Designing a minibinder against a PPOX class probable F420-dependent enzyme

The chemical problem at this site was a mixed surface. On the PPOX class probable F420-dependent enzyme from Amycolatopsis cihanbeyliensis, aromatic and aliphatic side chains lay among arginines, acids and amides. A binder had to cover the greasy parts without stripping water from polar groups and leaving them unpartnered. Nothing was measured at the bench: all structures and effects on binding came from a model.

Target sequence: MAKRTLVRVSKRLPKHPAMARSVVRWKPGVENRPGWRHHVRLTDMTDVLPAPDTPFGDRVRQRLRTEPVIWLVTVGADGTPQPNPVWFLWEDGDTVLTYNLPSAYRMTHIRDRPRVSLHFDSDGDGEDIVILKGTARFAEDQPSALETPAFLEKYRDGMVRVTGSPERFSETYSAAVRIRIEKVRGF

Starting binder: MSERELRERLEAQLEWLDEDDPDYDPRIEEFLRRALRRLDEGPPDAEDSARAVLFFAFSSDPPPDD

Co-folded model of the target and the binder:
């Protein structure tokens, strides 16, 4: 019986935040040459995660590598955060890849408001917390899920369960979004 | 989650679908109905399929309230 009233506040904003790679890494001690002047920053894209070989840094990497589901939070025009659970792929870099229905409302949120957050479930008692902050973009040059071997390996059985085949899944969930990780917090 | 609860949730998702919604996708309806048929047919993975379909059907939010 519920009547759905659509309030469509749609403004196409073609700009995405610029992806800045501002990191120039200083090599220790050896390769200062006359005339080579780069500002070296130790803020590497791979360094946005907590340090490896620490309990939290290892835990974050373990969850990004192995967890099947993460919560993606986007914000629409009315300012309300919208959480959605999504499949995702992380390949030891600075981005997380998702495949989405092109018609999902979160696509309009990302187009207009690309700053997002990601988080995993806690342990149920408010511990084992991993929260990521980042910027989403449409990855129009990304191959489909079927053509992305690591994603297919991670989710092939699930694709069969959802749609009957990896081919059907890839045709259906065809909107690739990449989220650049900018900050991680938790404990 | 019991099979009965899974069936109830699949049916609720189907009733919630609205062809007039801008994010409506008839393929989501197809997957929901397939999951219900598989619960009726009883293959060993029918409940896992139902959970997976609910996961993907759930990922669309309704439009903002008026």

The 66-residue starting binder, with three helices and a proline-rich, acidic tail, was the current lead at the outset. The model could not place it reliably on the target. Each step mutated the binder and was compared with the current lead.

Step 1. Glu30 to Asp and Arg34 to Met, both in helix 2, left predicted affinity about the same. One mutation shortened an acid and the other removed a positive charge, but the binder still had no dependable position. The starting sequence stayed in the lead.

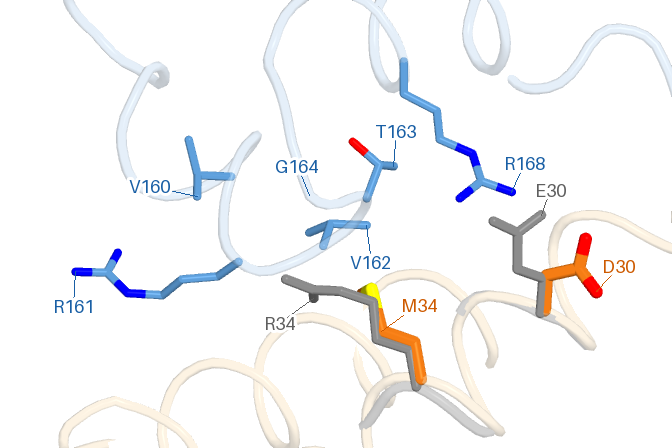
Glu30 to Asp and Arg34 to Met, with old side chains gray, new ones orange and target residues, including Arg161, Thr163 and Arg168, blue. Here and below, any dashes link polar atoms that lie close in one sampled model; the text goes by what most predictions agree on, which may be fewer bonds.

Step 2. With Trp16 to Tyr in helix 1, Arg34 to Ala in helix 2 and Phe56 to Met in helix 3, the modelled interface was essentially unchanged. Trimming three large side chains did not settle the placement, and none of the mutations was kept.

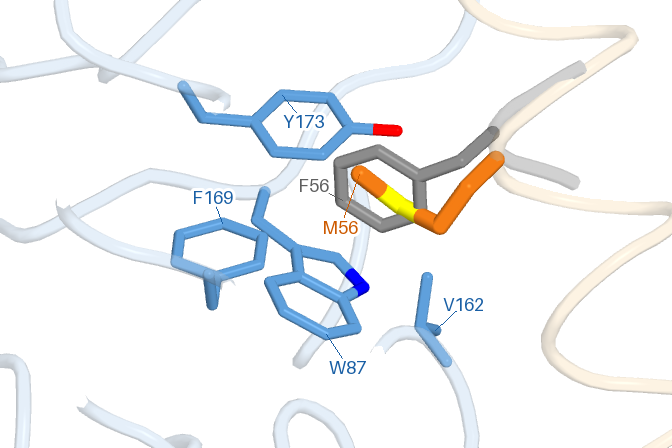
Phe56 to Met, with target Trp87, Val162, Phe169 and Tyr173.

Step 3. Phe55 to Trp and Phe56 to Met in helix 3, plus Pro64 to Thr in the tail, were expected to reduce affinity. A bulkier ring or a looser tail might have been responsible, but there were no trustworthy contacts to check either idea against. The set was dropped.

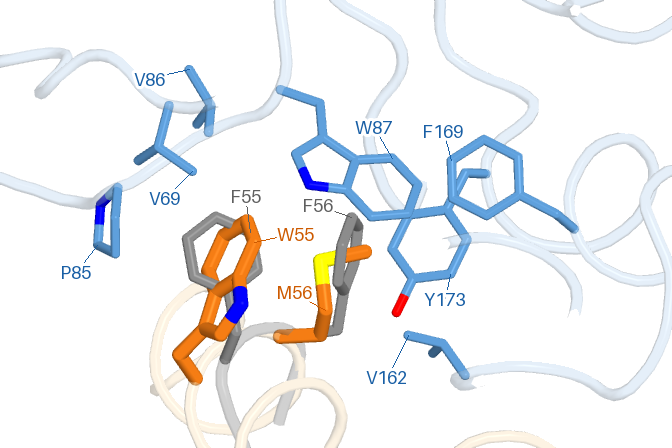
Phe55 to Trp and Phe56 to Met, with target Val69, Pro85, Trp87 and Phe169.

Step 4. Pro22 to Glu in the first loop, Phe31 to Tyr in helix 2 and Ala52 to Phe in helix 3 made the modelled interface deteriorate. They freed the backbone and added a charge, a hydroxyl and a ring all at once. Docking stayed uncertain, so the cause was unclear, and the lead held.

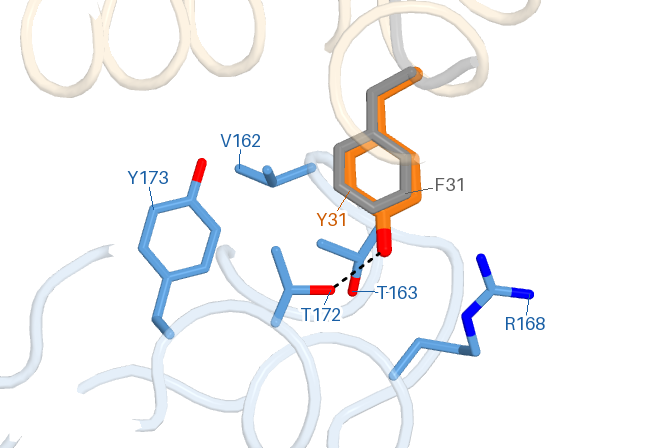
Phe31 to Tyr, with target Thr163, Arg168 and Thr172.

Step 5. Glu30 to Gln and Phe31 to Tyr, neighbors in helix 2, lowered predicted affinity and were discarded. Tyr31 had now appeared in two unfavorable sets, hinting that its hydroxyl was unwelcome. Neither set isolated it or gave a credible binding mode.

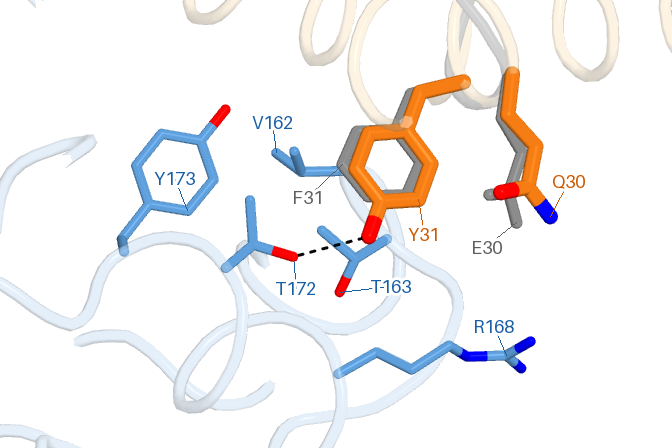
Phe31 to Tyr and Glu30 to Gln, with target Thr163, Arg168 and Tyr173.

Step 6. After Phe31 to Val in helix 2 and Pro62 to Leu in the tail, the modelled interface deteriorated. Valine offers less surface than phenylalanine and suits helices poorly, while leucine lacks proline's rigidity. Either could have mattered, though the placement was too vague to tell. Both were rejected.

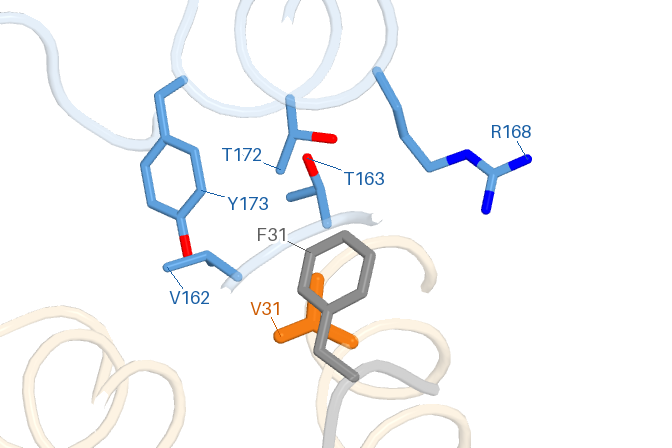
Phe31 to Val, with target Val162, Thr163 and Thr172.

Step 7. Phe56 to Tyr and Ser60 to Thr in helix 3, with Pro63 to Val in the tail, were expected to reduce affinity. They added a hydroxyl and two beta-branched side chains, but no reliable contacts emerged to explain the loss. The lead was unchanged.

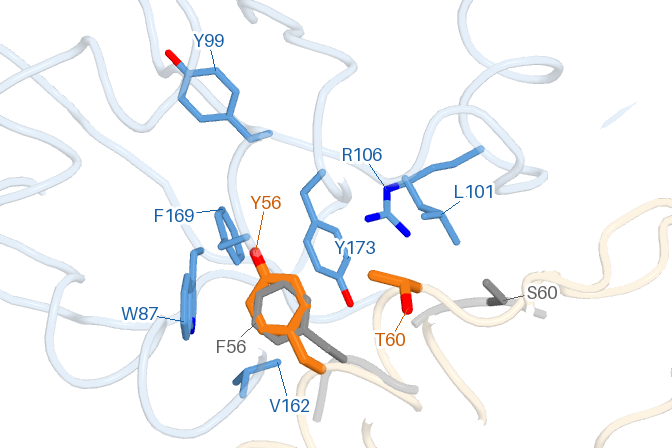
Phe56 to Tyr and Ser60 to Thr, with target Trp87, Leu101, Arg106 and Tyr173.

Step 8. Phe55 to Thr and Ser59 to Glu, a turn apart in helix 3, made little difference to predicted affinity. This variant could be placed, unlike the lead: Thr55 rested against target Pro85, while Glu59 found no lasting partner. A definable position was evidently not enough, and the pair was not carried forward.

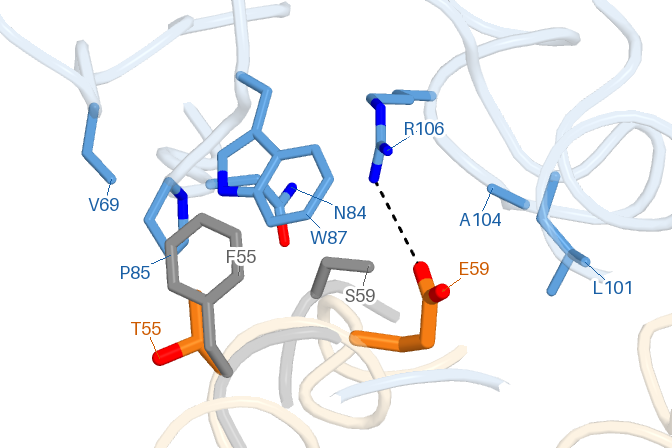
Phe55 to Thr and Ser59 to Glu, with target Pro85, Trp87 and Arg106.

Step 9. Leu17 to Glu in helix 1, Glu30 to Trp in helix 2 and Val53 to Leu in helix 3 gave a poorer modelled interface. Swapping charged and greasy residues can disturb a small bundle's own packing, but that was only a guess, since the docking was unresolved. The starting sequence was retained.

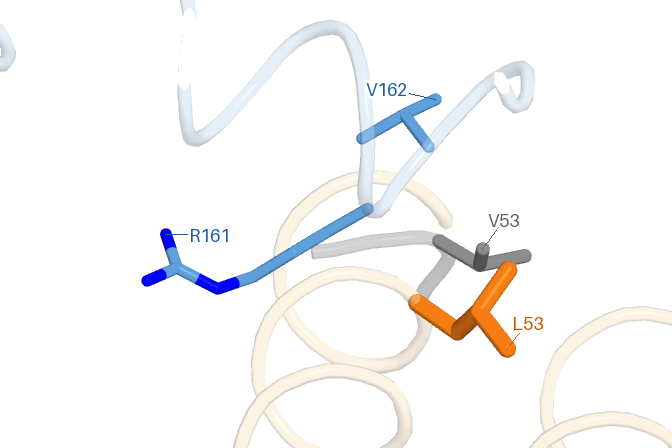
Val53 to Leu, with target Arg161 and Val162.

Step 10. Asp25 to Tyr in the first loop, Phe56 to Leu in helix 3 and Asp61 to Thr in the tail were expected to weaken binding. Two negative charges disappeared and an aromatic ring became aliphatic. With no firm contacts before or after, the loss went unexplained, and the set was abandoned.

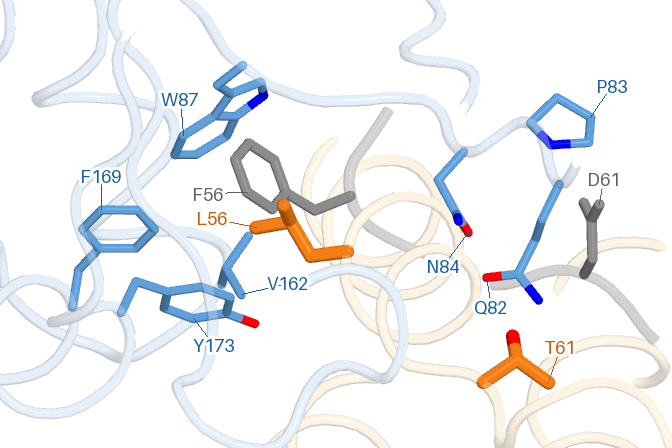
Phe56 to Leu and Asp61 to Thr, with target Gln82, Asn84, Trp87 and Phe169.

Step 11. For Arg34 to Phe in helix 2 and Phe56 to Glu in helix 3, the modelled interface deteriorated. A carboxylate is costly to bury where a phenyl ring might pack, although the uncertain placement could not confirm any burial. Neither mutation was adopted.

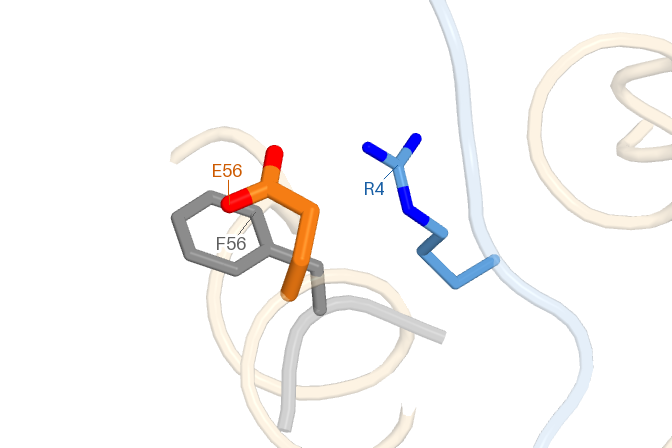
Phe56 to Glu, with the old binder laid onto the new pose and target Arg4 drawn.

Step 12. Ser49 to Arg and Val53 to Ala, on one face of helix 3, reduced expected affinity. That face gained a long positive side chain and lost nonpolar surface, plausibly a poor trade against a site bearing several arginines. No dependable contacts backed this up, and the lead stood.

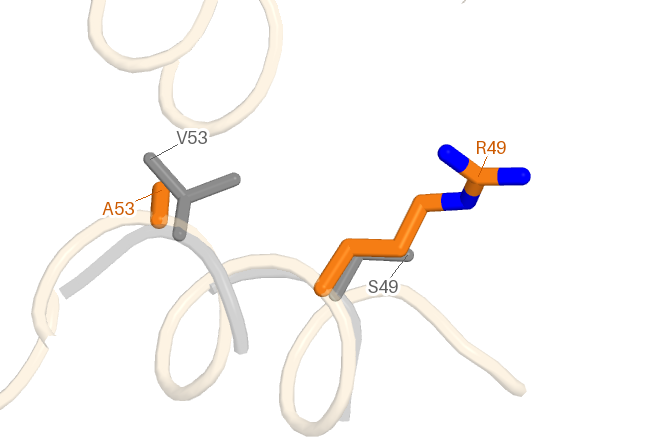
Ser49 to Arg and Val53 to Ala, with the old binder laid onto the new pose and no target residue close enough to draw.

Step 13. Phe56 to Lys and Ser59 to Tyr, both in helix 3, worsened the modelled interface and were not kept. Sets putting either charge at position 56 had now fared badly, consistent with a preference for a nonpolar residue. Each included a second mutation, however, and neither docked convincingly.

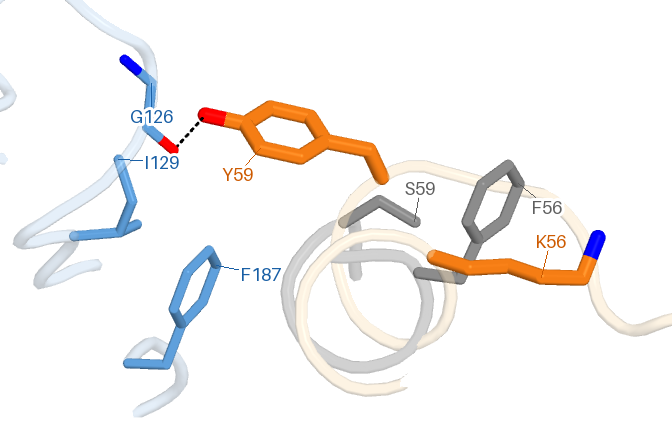
Phe56 to Lys and Ser59 to Tyr, with the old binder laid onto the new pose and target Gly126, Ile129 and Phe187 drawn.

Step 14. Asp20 to Leu in the first loop and Pro63 to Tyr in the tail were expected to enhance affinity, and this variant became the current lead. The binder now took up a defined position. Tyr63 only grazed target Gln82 and Tyr105, and Leu20 had no consistent partner, so their own contacts hardly explained the gain. Removing a charge or relaxing the tail may have helped indirectly, but the two mutations were not separated.

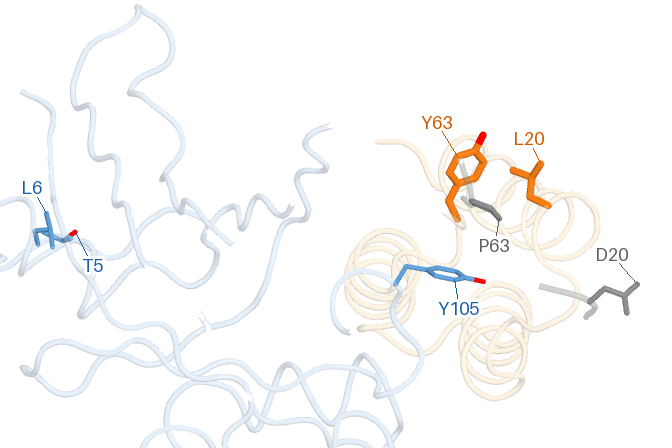
Asp20 to Leu and Pro63 to Tyr, with target Thr5, Leu6 and Tyr105.

Step 15. Asp48 to Glu and Phe56 to Met in helix 3, with Asp61 to Tyr in the tail, improved the modelled interface greatly, and all three were kept. Asp48 had only brushed target Arg161, whereas Glu48, one methylene longer, packed against it and formed a salt bridge. Met56 occupied the same hydrophobic patch as Phe56, formed by target Trp87, Val162, Phe169 and Tyr173. Asp61 had hydrogen-bonded to target Gln82 and the backbones of Tyr105 and Arg106, and lain against Asn84 and Tyr105. Tyr61 instead packed on target Leu101 and Tyr105 and hydrogen-bonded to Ser103, suiting a partly greasy, partly polar spot.

The binder also shifted. Its Leu20 now met target Tyr105, its Ser59 hydrogen-bonded to Arg106, and its Ser60 settled against Ala104. In exchange, binder Asp25 and Ala52 lost their packing on Leu101 and Arg161 respectively, and binder Arg27 lost a hydrogen bond to the Glu171 backbone. No single mutation could be credited with the gain.

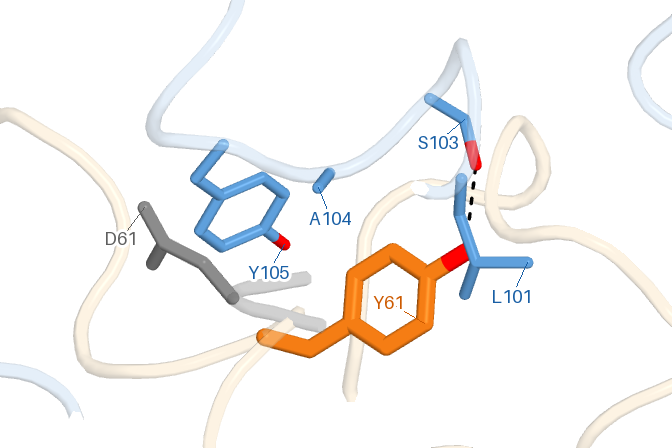
Asp61 to Tyr, with the old binder laid onto the new pose and target Leu101, Ser103, Ala104 and Tyr105 drawn.

The best design came from step 15 and carried Leu20, Glu48, Met56, Tyr61 and Tyr63. Its interface was predicted with confidence, and its expected affinity was far above that of the start.

Final binder: MSERELRERLEAQLEWLDELDPDYDPRIEEFLRRALRRLDEGPPDAEESARAVLFMAFSSYPYPDD

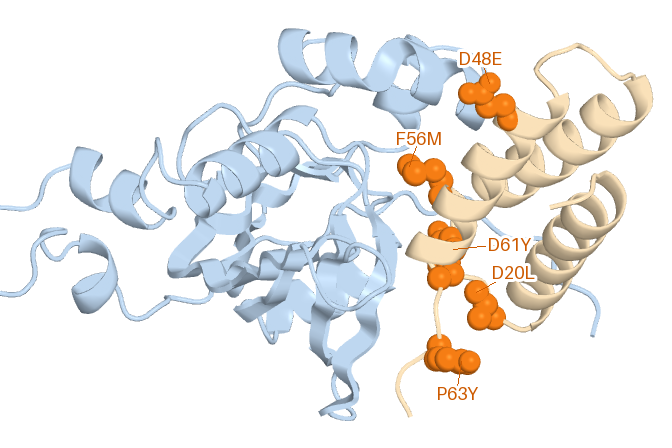
The whole final complex, with the target pale blue, the binder pale orange and side chains that differ from the start as orange spheres.

The predictions favored a nonpolar center on helix 3: binder Phe55 on target Val69, Pro85 and Trp87, Val53 on target Val162, and methionine or phenylalanine at 56 in the adjoining aromatic patch. Binder Ile28 and Phe31 extended this cover to target Leu101 and to Thr163, Arg168 and Thr172, respectively. At the edge, they favored acids long enough to reach arginines, with binder Glu48 pairing with target Arg161 and Glu30 with Arg168. Small polar Ser59 hydrogen-bonded to target Arg106 and the Pro85 backbone, while binder Leu20, Tyr61, Pro62 and Pro64 gathered around target Tyr105.

The predictions argued against charge at binder position 56, replacing Phe31 and putting arginine at 49, although each warning came from combined mutations with uncertain placement. Binder Asp65 and Asp66 remained close to the like charge of target Asp78, a possible liability that no step tested.